# Mutating a minibinder against a PIN family toxin

The target is a putative toxin-antitoxin system toxin component of the PIN family, from Candidatus Daviesbacteria.

Target sequence: MTKICLDSNIIISALLFDGKPEEILFMASGGDIETIISPSIIEEIKRNLINKFHRSDYETKKLISSVASISKIVIPKTKVKRVRYLPDNKILEAALEGKVDYIITGDKKHLLPVKEFRGIPIVTASQFIVILRSSDFSAKMPS

Starting binder: SPAEDTFRFIAAKMRGHLKRKLGMTDAAADIVGELLREYFDRTGRPPSVALIRRDVAIARRRA

Modelled complex:
């Protein structure tokens, strides 16, 4: 089963909006793919939901509960200092601990330019869905 | 319960997706929602994408 790590903004996009991140959320909720998160990723999601997207504490707790129930939580044991933006290193730490097949991000500045971290491809949500289609994977949402 | 809350959240998002992306009517989306609810009540789990595709096909034939 394909394992992935989503950056915090991809998770927030999946929770709040329609689009490719939302399609990935549906695949994860049904067990077609496995999503890996960490306490650091959860805290970043919480901060952004409250501060950037103006969600109440109650709404934020419910959204986090849903993501946690769908995902496998890992506690990274290895510190990563691969990129200058510290929150992005937390994504890489979770991905390494979870031994994921893909890292999914929209970060054109720090994460996407890396292209690959320790054998793990770094791709956009759209690229990931294309990869799934080309592998004869039947997890694609109806269209 | 947390499982029930998660199911309701996913089902509501799924309903919106089916209407916006697939152009499903309210009647067809209601049929899918009923099938998702029946599956969750029986198994305690949200359905896979393959099962959702099957439920959409059923709903389109009936609506």
């Amino acid at each position: 089963m394909t394992k992935i790590c989503l950056d915090s903004n991809i998770i927030i996009s999946a929770l709040l909006f329609d689009g490719k991140p939302e399609e990935i959320l549906f695949m994860a909720s049904g067990g077609d793919i496995e999503t890996i998160i960490s306490p650091s990723i959860i805290e970043e999601i919480k901060r952004n939901l409250i501060n950037k997207f103006h969600r109440s504490d109650y709404e934020t707790k419910k959204l986090i509960s849903s993501v946690a129930s769908i995902s496998k939580i890992v506690i990274p044991k290895t510190k990563v200092k691969r990129v200058r933006y510290l929150p992005d290193n937390k994504i890489l730490e979770a991905a390494l601990e979870g031994k994921v097949d893909y890292i999914i991000t929209g970060d054109k500045k720090h994460l996407l330019p890396v292209k690959e971290f320790r054998g793990i491809p770094i791709v956009t949500a759209s690229q990931f869905i294309v990869i799934l289609r080309s592998s004869d994977f039947s997890a694609k949402m109806p269209s | 319960s947390p499982a029930e809350d998660t199911f309701r959240f996913i089902a509501a998002k799924m309903r919106g997706h089916l209407k916006r992306k697939l152009g499903m009517t309210d009647a067809a989306a209601d049929i899918v929602g009923e099938l998702l609810r029946e599956y969750f009540d029986r198994t305690g789990r949200p359905p896979s994408v393959a099962l959702i595709r099957r439920d959409v096909a059923i709903a389109r034939r009936r609506a």

All structures and mutation effects described here come from computational prediction, not from measurement.

1. The first mutant makes I10L in the starting binder, our initial reference. I10 sits in helix 1, against the target's L25 and S29. The result is a large predicted loss. Leucine keeps S29 but lets go of L25, suggesting that this spot depends on side-chain shape as well as hydrophobicity.

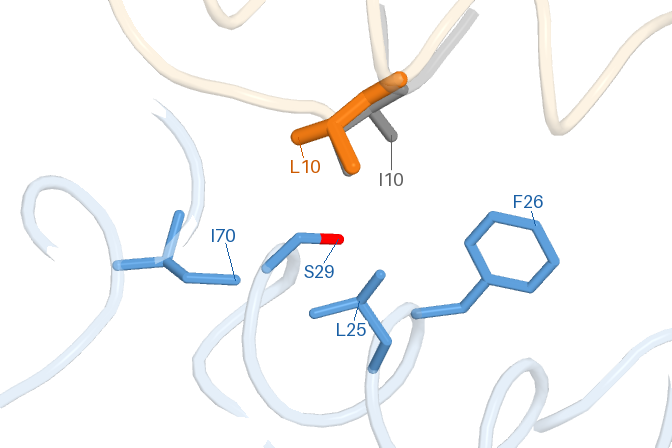
I10L near target L25, F26, S29 and I70, with the old side chain gray, the new one orange and target residues blue. In every panel, a dashed line is a polar contact in that particular model; a bond that most other predictions lack is treated as absent in the text.

2. Next come D5E, M14L and V49E. In helix 1, D5 grazes the target's K62, and M14 lies against its F26 and M141. In helix 3, V49 nestles among target M27, D32 and A139 through M141. The predicted effect is strongly negative. E5 still only grazes K62, L14 loses M141, and E49 gives up M27 and, despite new hydrogen bonds to the target backbone, brings a negative charge close to D32. Lost packing and repulsion could both contribute.

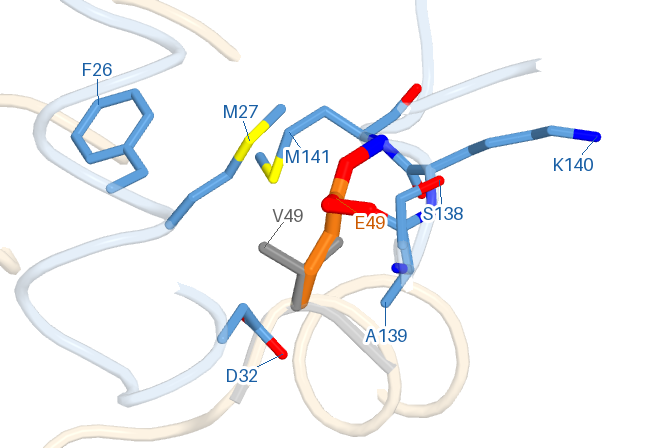
V49E with target M27, D32 and S138 through M141.

3. This mutant combines H17Q, P46K and R53K. H17 in helix 1 touches the target's E23 and F26, the loop residue P46 meets its S29, and R53 in helix 3 leans on its P142. A large predicted loss follows. The binder can no longer be placed reliably, so contacts cannot tell us which mutation is responsible.

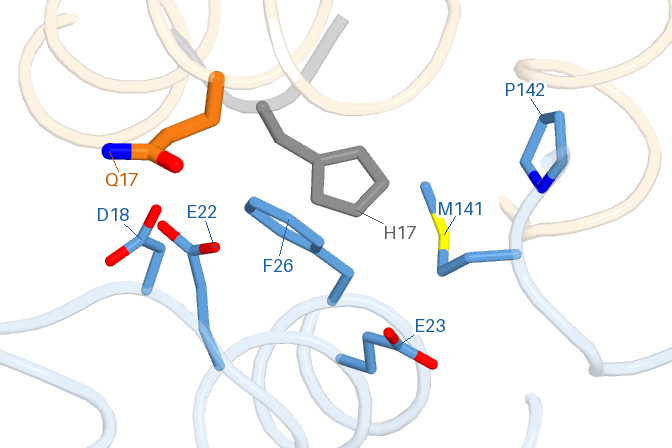
H17Q laid onto the reference pose, near target E23, F26, M141 and P142.

4. F9Y, R20M and R53Y arrive together. In helix 1, F9 rests on the target's L15 and L63, and R20 forms a salt bridge with its D18. R53 contacts target P142. The predicted effect is sharply negative, and the binding geometry becomes uncertain. Methionine cannot form the salt bridge, and Y9 may put a hydroxyl among leucines, but neither explanation is tested alone.

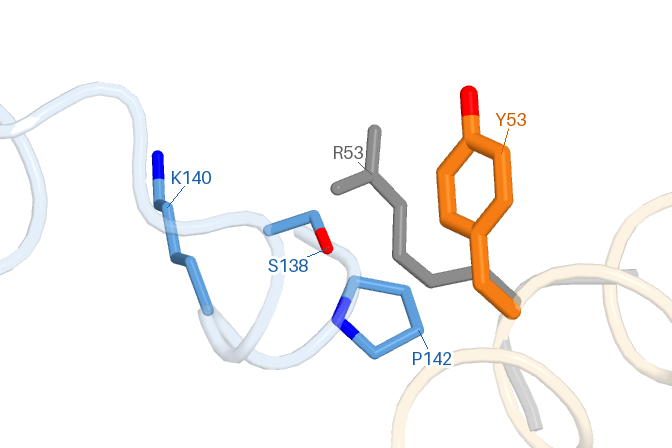
R53Y laid onto the reference pose, with target S138, K140 and P142.

5. L22D changes a helix 1 residue that touches P142 and S143 at the target's C-terminus. The prediction is essentially unchanged, and the reference stays. Aspartate keeps S143 while the binder's L18 picks up P142, which may make up for the missing leucine.

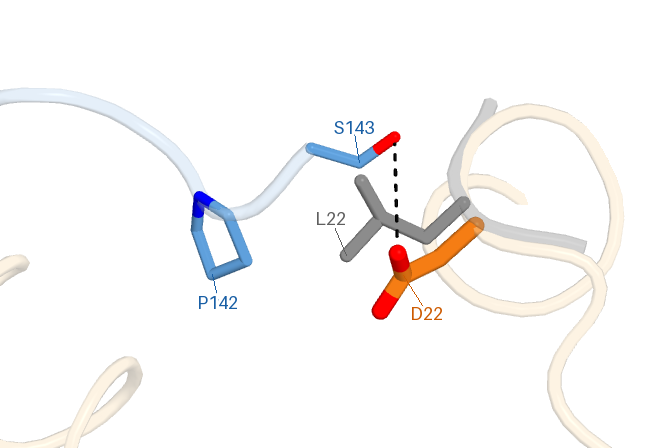
L22D beside target P142 and S143.

6. Here the mutations are D5R, K21N and V49I. In helix 1, D5 and K21 only brush the target's K62 and D18, respectively, while V49 fills the site between its M27, D32 and C-terminal tail. The predicted loss is large, and no dependable pose emerges. Arginine near K62 could be repelled, or isoleucine could crowd the valine's site, but the causes cannot be separated.

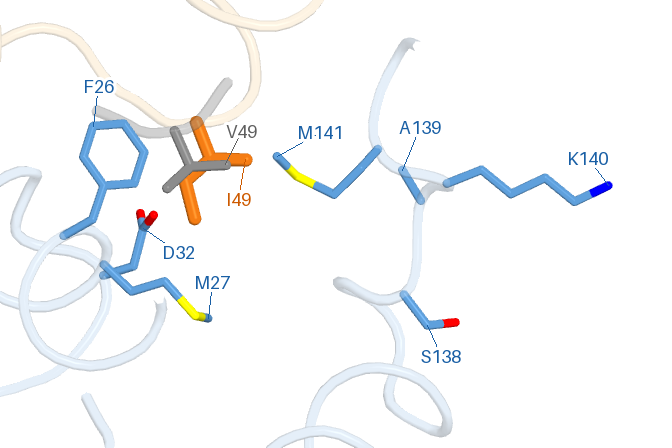
V49I among target M27, D32 and S138 through M141.

7. T6I comes with S48A and A50K. T6 in helix 1 touches the target's S66 and hydrogen-bonds to its S69. S48, in the loop, skims target G30 and D32, and A50, in helix 3, skims S138. Together they have a strongly negative predicted effect, leaving the binder's placement unresolved. Removing threonine's hydroxyl from beside the serines is one possible cause.

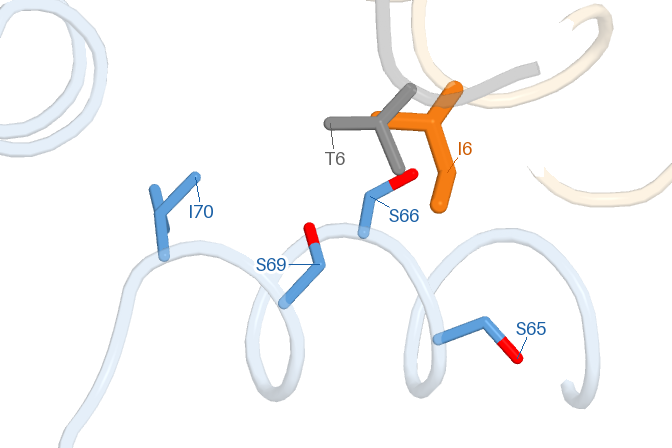
T6I facing target S65, S66, S69 and I70.

8. V49D alters only the valine that sits against the target's M27, D32 and tail. It brings a large predicted loss. The backbone hydrogen bond to D32 survives, but the valine's packing disappears and the new carboxylate lies near target D136. The binder's M14 and L22 also lose hold of the tail. A nonpolar side chain here probably helps seat the tail between acidic neighbors.

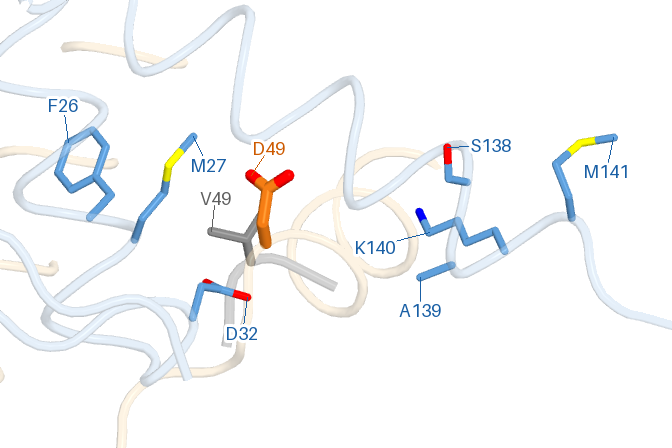
V49D with target M27, D32 and S138 through M141.

9. L22Y replaces the leucine next to the target's P142 and S143. The predicted effect is negative. Tyrosine reaches target M141 and hydrogen-bonds to the backbone of S138, but the binder's M14 and V49 trade some of their usual tail contacts for F137. Since aspartate is tolerated here, the likely trouble is a bulky ring rearranging the tail.

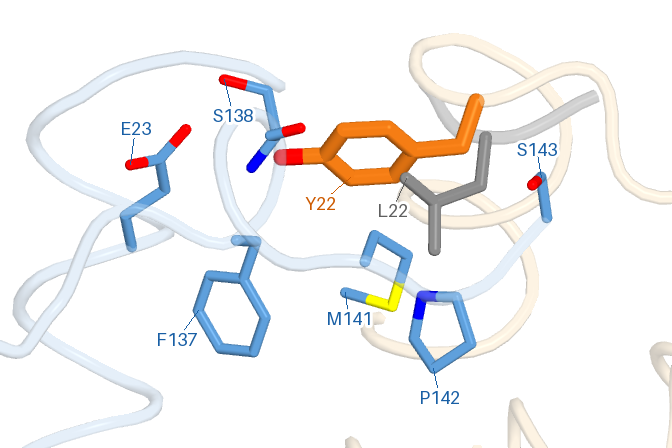
L22Y near target F137, S138 and M141 through S143.

10. P47D changes a loop proline that has only glancing contact with the target's G30. The predicted loss is large, with no trustworthy pose. So light a contact does not explain it, though a negative charge may be unwelcome near this stretch of the target, which includes D32.

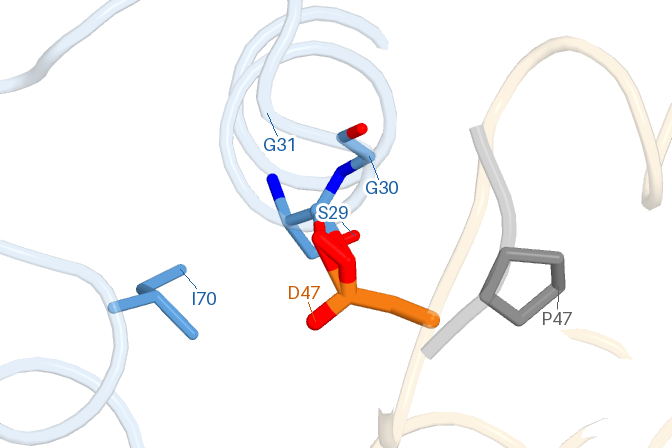
P47D beside target S29, G30, G31 and I70.

11. F9R swaps out the ring lying on the target's L15 and L63. Its predicted effect is strongly negative, and the binder finds no convincing position. Arginine is probably a poor partner for these leucines, and it would bring positive charge near target K62.

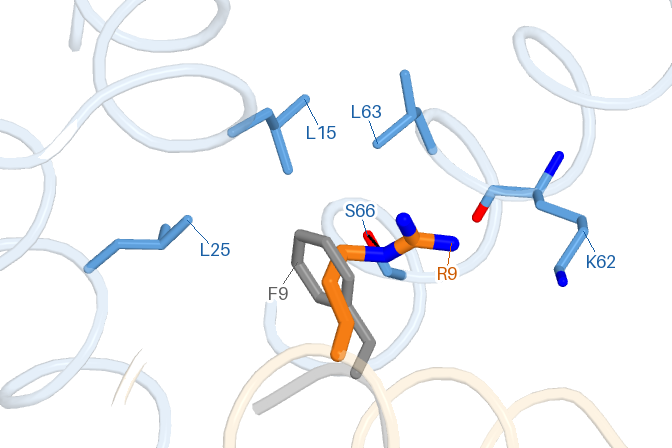
F9R with target L15, L25, K62, L63 and S66.

12. I10R revisits the isoleucine against the target's L25 and S29. The outcome is a large predicted loss, with the binding mode left uncertain. A long, charged side chain seems ill suited to a spot where even leucine fits poorly.

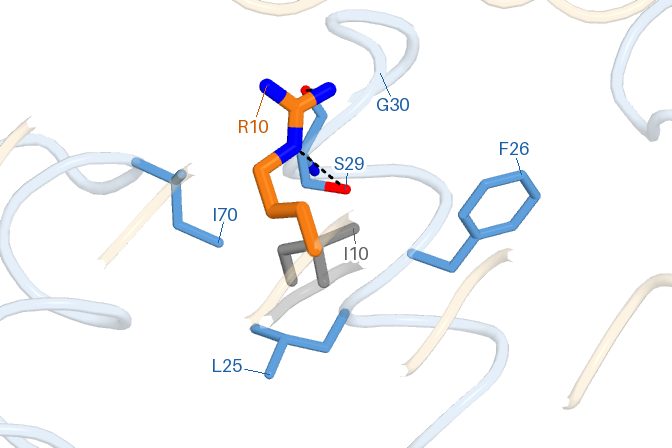
I10R near target L25, F26, S29 and I70.

13. This mutant carries T6H, L22W and V49N. The original residues contact the target's S66 and S69 (T6), its P142 and S143 (L22), and its M27, D32 and tail (V49). The predicted effect is heavily negative, and the binder shifts. H6 hydrogen-bonds to target S29 and S69, N49 does so to M27, G30 and D32, and W22 hardly reaches the tail. Meanwhile the binder's F9 loses target L63 and its I10 loses L25. The new hydrogen bonds apparently cannot repay the lost packing.

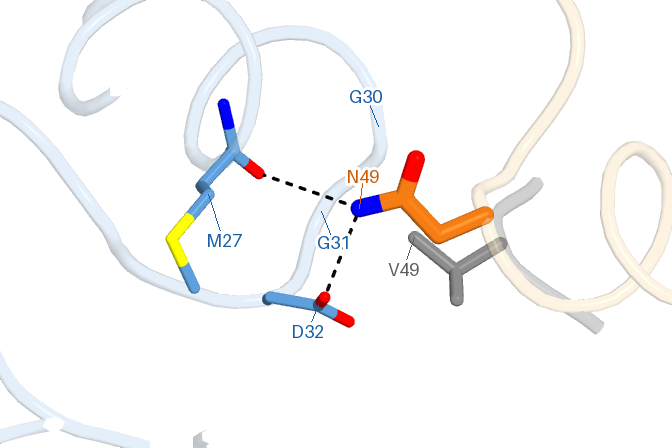
V49N with target M27, G30, G31 and D32, the old binder laid onto the new pose.

14. A50Q lengthens a helix 3 residue that just brushes the target's S138. The predicted effect is neutral, so the reference stands. Glutamine makes no lasting contact with the target, suggesting that this position lies at the margin of the interface.

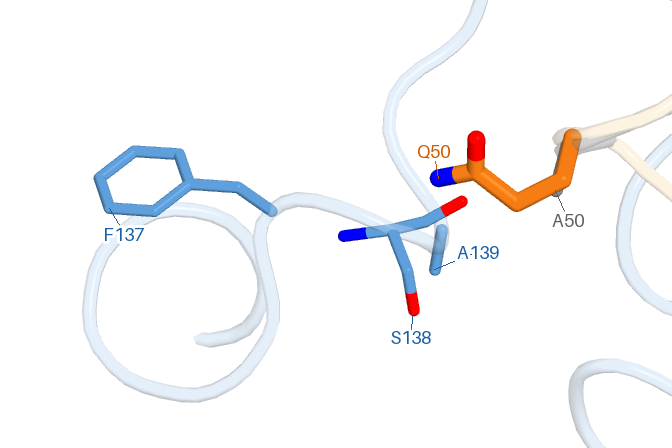
A50Q near target F137, S138 and A139.

15. H17Y changes the histidine lying against the target's E23 and F26. This is a predicted gain, and the mutant becomes the reference. Tyrosine keeps both contacts, adds target M141 and hydrogen-bonds to the backbone of P142. The binder's R20 also gains a salt bridge with target E22. The longer aromatic side chain likely helps by tying the target's helix to its tail.

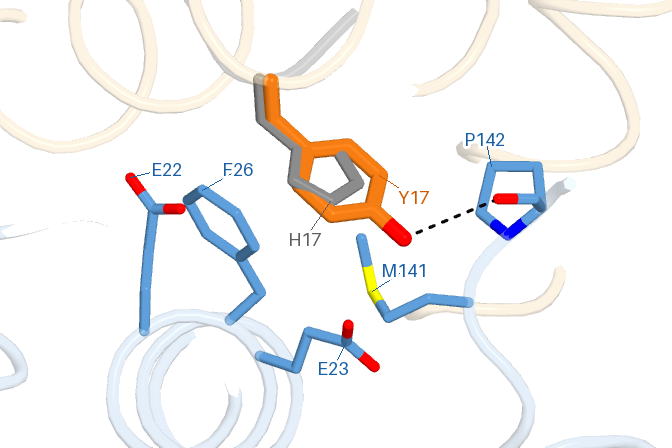
H17Y with target E22, E23, F26, M141 and P142.

16. I10H is made in the new reference, where I10 touches the target's L25, F26 and S29. A large predicted loss results. Histidine hydrogen-bonds to the backbone of target S66 but loses F26, and the binder's T6 and K13 come away from S66 and L25, respectively. As with leucine and arginine, the replacement seems unable to match isoleucine's fit.

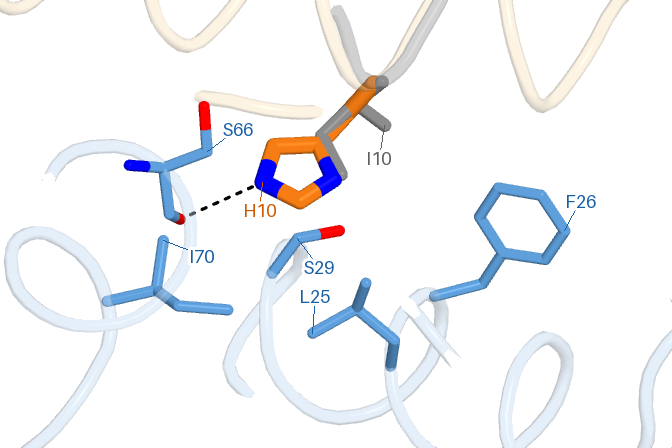
I10H among target L25, F26, S29, S66 and I70.

17. P46M, P47A and D55Y are combined. In the loop, P46 touches the target's S29 and P47 grazes its G30, while D55 in helix 3 has no stable target contact. The predicted effect is positive, and all three are carried forward. The new residues make much the same contacts as the old, but the binder's T6 gains a hydrogen bond to target S66 and its I52 gains contact with M141. Removing the prolines may let the helices settle, though the contacts do not show which mutation helps. P47A's presence here suggests that P47D's loss owes more to the aspartate than to the missing proline.

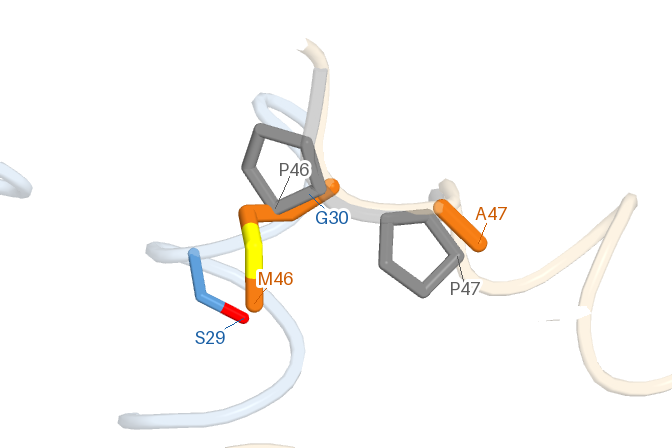
P46M and P47A beside target S29 and G30.

The best design carries H17Y, P46M, P47A and D55Y. It shows a large predicted gain over the start, and its interface is modelled with confidence.

Final binder: SPAEDTFRFIAAKMRGYLKRKLGMTDAAADIVGELLREYFDRTGRMASVALIRRYVAIARRRA

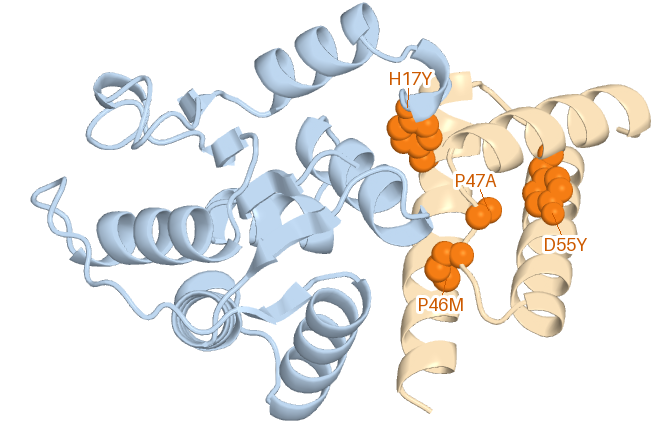
The final complex, with the target pale blue, the binder pale orange and side chains that differ from the start as orange spheres.

What does this target want from a binder? The predictions favor a hydrophobic face on helix 1, with phenylalanine at 9 for the target's L15 and L63, and isoleucine specifically at 10 for its L25, F26, S29 and I70. They favor tyrosine at 17, linking target F26 to the tail, and a small nonpolar residue such as valine at 49. The binder's M14, I52 and R53 also hold the tail, although none is tested alone.

Polar partners complete the modelled interface, likewise without individual tests: T6 hydrogen-bonds to target S66 and S69, D5 pairs with K62, and K13 and R20 meet the acidic patch of D18 and E22. Position 50 tolerates glutamine, and position 22 tolerates aspartate. The predictions argue against arginine at 9, leucine, histidine or arginine at 10, aspartate at 47 or 49, and a bulky ring at 22. They also caution against trading close packing for extra hydrogen bonds.